User: Here is an 85-residue minibinder for a DUF6624 domain-containing protein from Actinomycetes.

Target: MGEEPADQGTEPSDLAYLIDRVRVGEKRPQLYGTQYHAPDGALVPRPIEDREHLDERRAQVGLEPHADYDRSMHELHG

Starting design: SEREELRRALREARRLYRRLEEEMEGEGVSAFKRLVRRILREVIEELEELERMDEEAEEDARWRFYFRQNELLVEMLMEIMRRQQ

How does it sit?

Expert: All structures and binding effects here are computed, not measured. Binder helix 2 lies along target L18, R21, V22 and E26, while helix 4 stretches from the target loop around Y36 past target Y17 to target T10. Residues are the binder's unless marked as the target's.

User: F32 rests on target L18, and A61 has no steady contact. What is the predicted effect of F32L+A61L on binding?

Expert: Positive. This candidate becomes the current lead. L32 grazes target T10, and L61 grazes target G41 and H77. Such faint contacts don't explain the gain, and neither replacement can take sole credit.

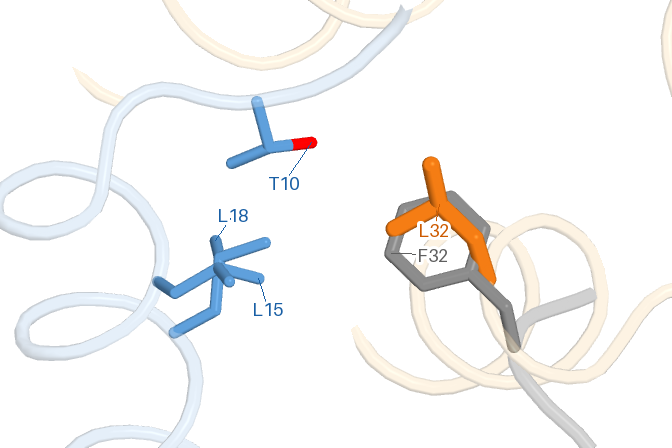
F32L, with the old side chain gray, the new one orange, and target T10, L15 and L18 blue. Here and below, any dashes link polar atoms that lie close in one sampled model; the discussion ignores those that don't recur across predictions.

User: L32 only brushes target T10. Does L32S compromise recognition?

Expert: Yes, predicted recognition suffers. S32 makes no lasting contact, L35 leaves target L18, and R62 loses its hydrogen bond to the target P39 backbone. A nonpolar side chain here may help seat helix 2.

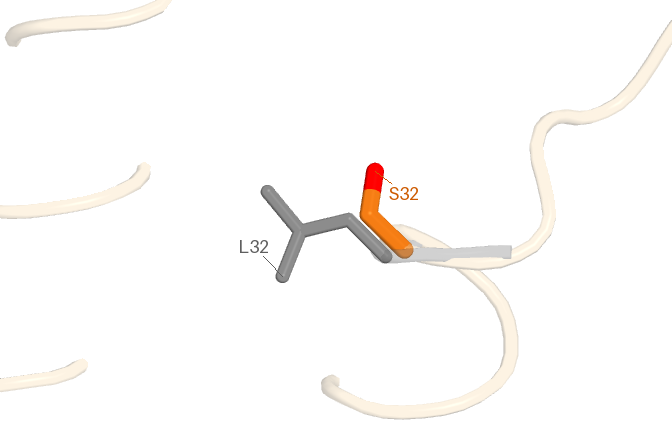
L32S, with the old binder laid onto the new pose and no target residue close enough to draw.

User: R38 forms a salt bridge with target E26, and F65 nestles against target Y36, L43, M73 and H77. Tell me plainly whether R38A+F65E helps or harms.

Expert: It harms predicted binding severely, leaving no reliable pose. Removing a salt bridge and putting charge into a largely nonpolar pocket could both contribute.

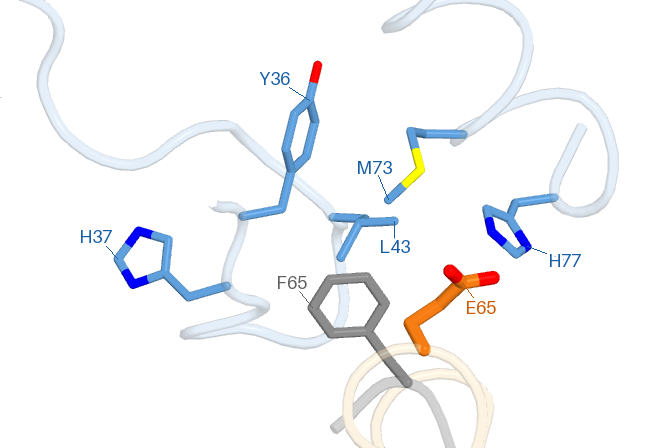
F65E with target Y36, H37, L43, M73 and H77.

User: R62 touches target A38 and bonds to the target P39 backbone, while L73 lies against target R21. Is R62Q+L73R an improvement?

Expert: No, a large predicted regression, with no dependable placement of the binder. R73 might repel target R21, though the shorter Q62 may also matter.

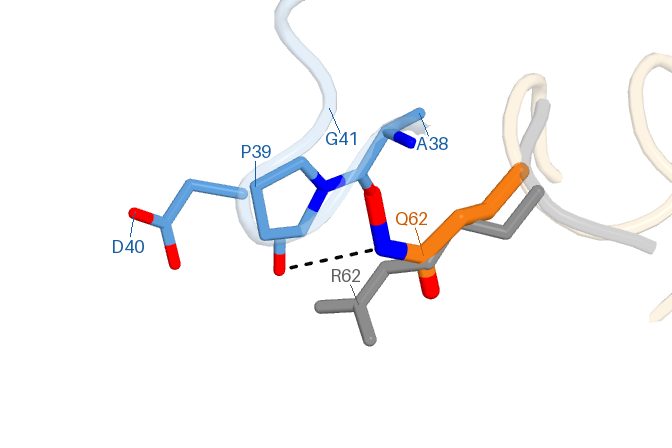
R62Q beside target A38, P39, D40 and G41.

User: E46 pairs with target R21, and M76 covers target D14 and Y17. True or false: relative to the current lead, E46Y+M76D would favor binding.

Expert: False; it is predicted to disfavor binding strongly, and the pose becomes uncertain. Y46 cannot form a salt bridge, and D76 plausibly repels target D14.

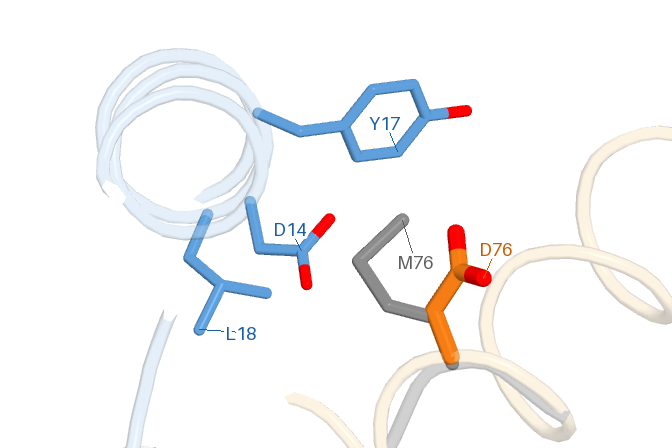
M76D laid onto the earlier pose, near target D14, Y17 and L18.

User: L32 skims target T10, and E42 forms a salt bridge with target R21. Does L32I+E42Y gain affinity?

Expert: No, predicted affinity is about unchanged, so the current lead stays. I32 lightly touches target T10, L15 and L18, Y42 meets target G25, and R38 loses its packing against target E26. The gains may offset the losses.

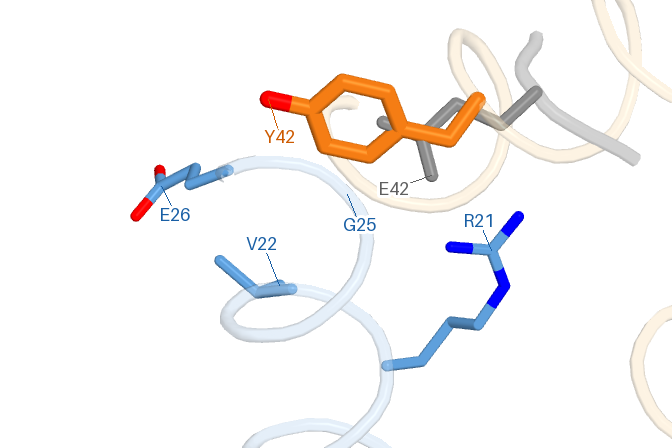
E42Y with target R21, V22, G25 and E26.

User: I39 contacts target L18, R21 and V22, and F65 fills the pocket by target Y36. What is the effect of I39L+F65N?

Expert: Negative, as modelled. L39 keeps only target V22. N65 touches target Y36 and L43 and bonds to the former's backbone, but R62 and Y66 lose their bonds to that loop. Reduced nonpolar contact is a possible cause.

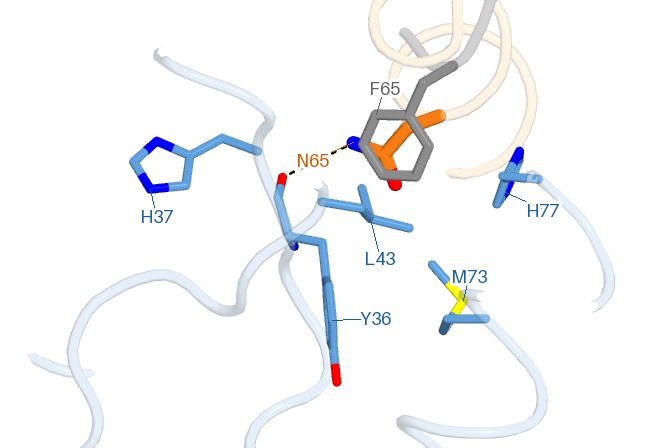
F65N among target Y36, H37, L43, M73 and H77.

User: Q69 hydrogen-bonds to target H77, and R83 brushes target D7, Q8 and G9. Does Q69L+R83D compromise recognition?

Expert: Yes, badly in the prediction, which yields no trustworthy pose. L69 cannot make that hydrogen bond, and D83 may be repelled by the acidic target stretch nearby.

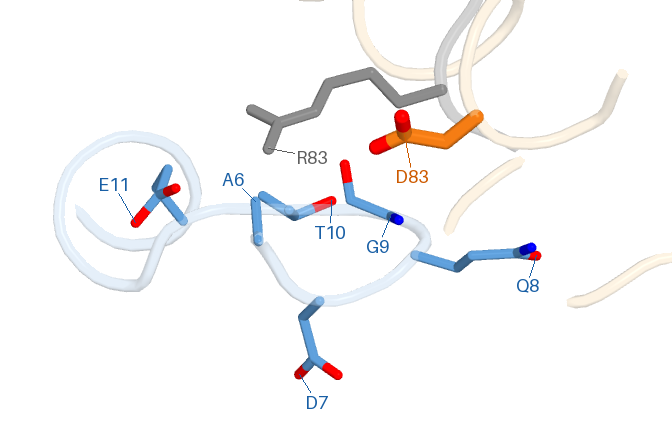
R83D laid onto the earlier pose, beside target A6 through E11.

User: R38 pairs with target E26, and L73 leans on target R21. Plainly, does R38I+L73I help or harm?

Expert: It harms predicted binding. I73 still meets target R21, whereas I38 loses steady contact. The missing salt bridge is a likely contributor, though the replacements aren't separated.

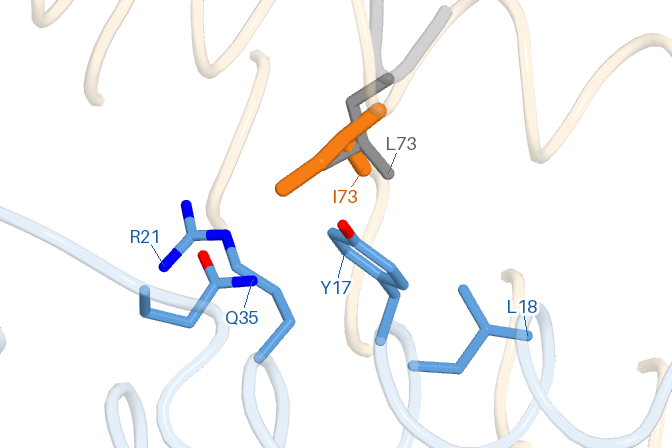
L73I with target Y17, L18, R21 and Q35.

User: R62 engages target A38 and P39, and Q69 bonds to target H77. Does R62L+Q69K represent an improvement?

Expert: No, a steep computed regression, without a credible bound arrangement. K69 may place positive charge too near target R21, and L62 gives up side-chain hydrogen bonding.

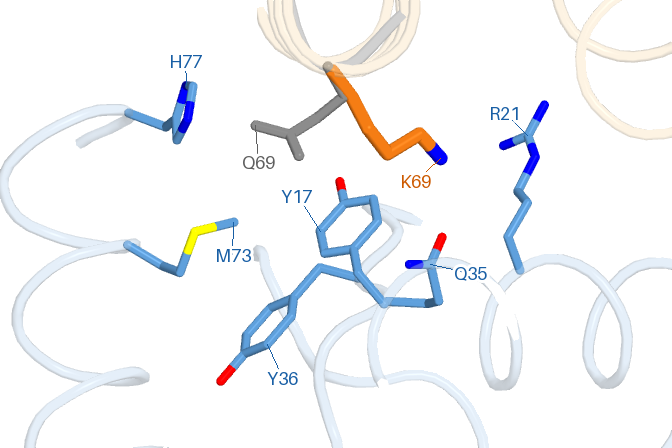
Q69K laid onto the earlier pose, with target Y17, R21, Q35, Y36, M73 and H77.

User: V43 just reaches target R21, and R68 has no stable contact. True or false: V43L+R68L would favor binding over the current lead.

Expert: False; it is expected to disfavor binding. L43 grazes target R21, and L68 grazes target L76. Q69 gains a bond to target Q35, but L35 leaves target V22, and R62 and Y66 lose bonds to the target backbone. The binder may sit slightly differently.

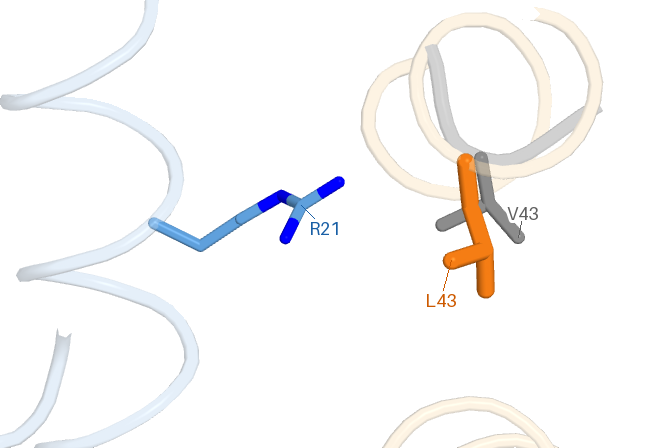
V43L next to target R21.

User: F65 contacts target Y36, L43, M73 and H77. Is F65V a gain-of-affinity replacement?

Expert: Yes, predicted affinity improves greatly, making this the current lead. V65 keeps those partners except target M73, while L61, R68 and Q69 gain packing on target A38, H77 and Q35, respectively. A compact nonpolar side chain probably lets its neighbors settle closer. Some contacts go, including R62's bond to target P39, so that bond seems dispensable.

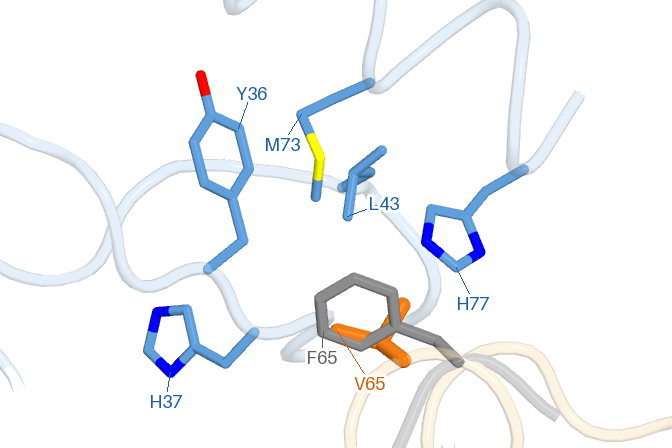
F65V with target Y36, H37, L43, M73 and H77.

User: I39 now rests on target L18 and V22, and M76 on target Y17. What does I39V+M76I do to predicted binding?

Expert: Positive. It becomes the current lead. V39 keeps target L18, and I76 covers target D14 and Y17. R38 also gains target V22, and L73 gains target Y17. The shorter branched side chains may together fit this target helix better.

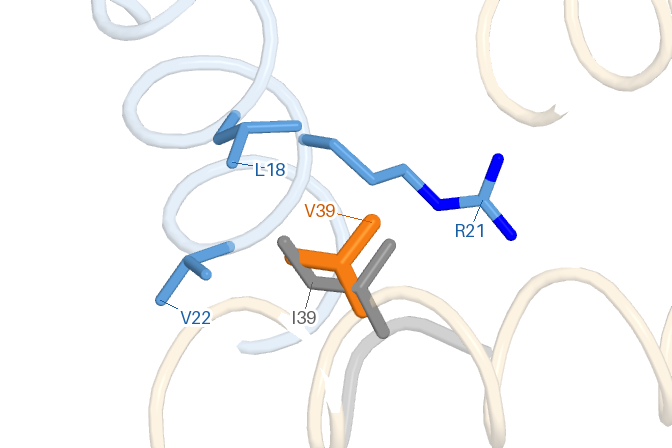
I39V facing target L18, R21 and V22.

User: V39 sits against target L18, and L61 against target A38. Does V39I+L61A compromise recognition?

Expert: Yes, modelled recognition is compromised. I39 regains target V22, but A61 only skims target A38 and G41. Lost leucine packing may be responsible, though extra bulk at 39 could contribute.

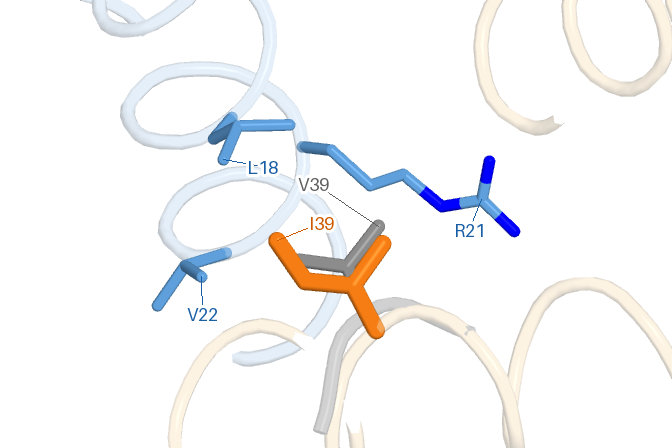
V39I facing target L18, R21 and V22.

User: E2 makes no steady contact, and V39 touches target L18. Does E2L+V39A help or harm?

Expert: Neither, really, by the prediction, so the current lead stands. L2 stays off the target, and A39 brushes target L18, R21 and V22. L35 gains target V22 while L77 loses target L18 and N70 its bond to target R21, possibly an even trade.

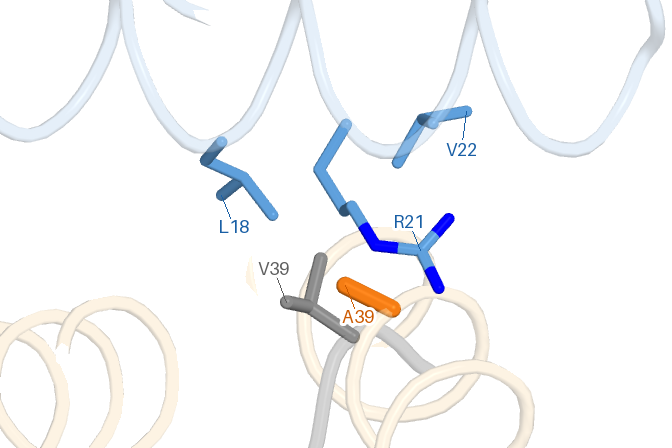
V39A facing target L18, R21 and V22.

User: V65 meets target Y36, L43 and H77, and Q84 hydrogen-bonds to target T10. Is V65F+Q84T an improvement?

Expert: No, a predicted regression. F65 recovers target M73, but L61 loses packing on target A38, and Q69 on target Y36. T84 scarcely reaches target T10. The ring may prop its neighbors away, and the lost hydrogen bond may add to the cost.

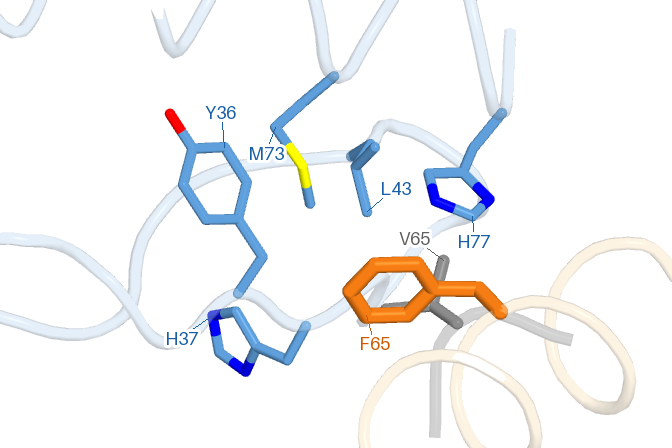
V65F with target Y36, H37, L43, M73 and H77.

User: M78 has no lasting target contact. True or false: M78R would favor binding over the current lead.

Expert: False; predicted binding is essentially unaffected, and the replacement isn't kept. R62 slips from target A38, but R78 also stays off the target, which probably explains the tolerance.

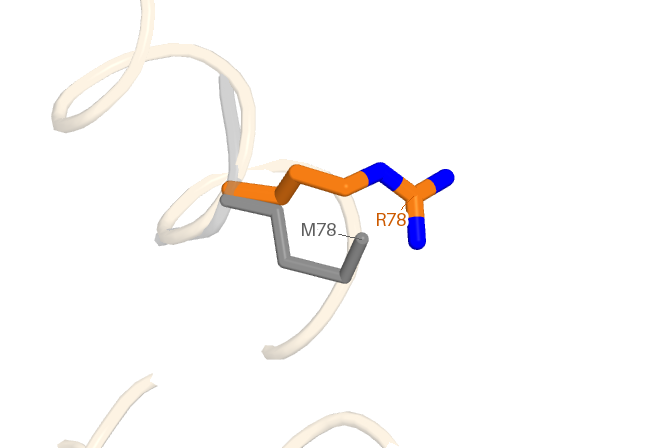
M78R, with no target residue close enough to draw.

User: Which design comes out best, and what does this target want?

Expert: The best carries F32L+I39V+A61L+F65V+M76I. It has a confidently modelled interface and is predicted to bind far better than the start.

Final design: SEREELRRALREARRLYRRLEEEMEGEGVSALKRLVRRVLREVIEELEELERMDEEAEEDLRWRVYFRQNELLVEILMEIMRRQQ

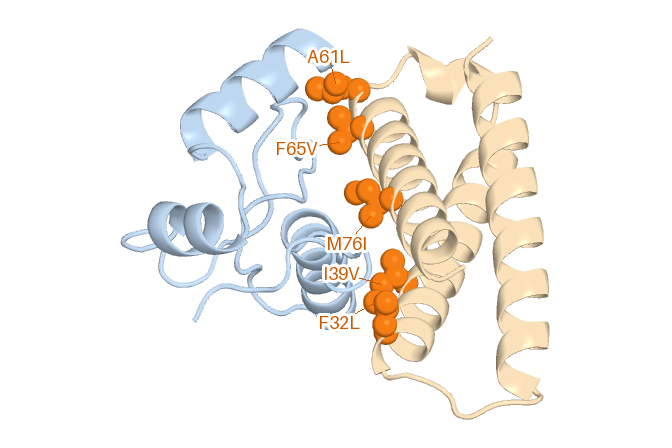
The final complex, with the target pale blue, the binder pale orange, and side chains changed from the start as orange spheres.

The predictions favor a compact nonpolar side chain at 65, against target Y36, L43 and H77. Valine there is the only gain traced to a single replacement. They also favor a nonpolar face of L35, V39, L72, L73, I76, L77 and I80 around target Y17 and L18, with L61 on target A38 and leucine rather than serine at 32.

Around that face, the favored design complements the target's charges: R38 with target E26, E46 with target R21, and R83 with target E11. Y66, Q69, N70 and Q84 hydrogen-bond to target R46, the target Y36 backbone, target R21 and target T10, respectively.

The predictions argue against an aromatic ring at 65. Less certainly, because these replacements come in pairs, they disfavor polar side chains at 65, acids at 76 or 83, positive charge at 69 or 73, and removing R38.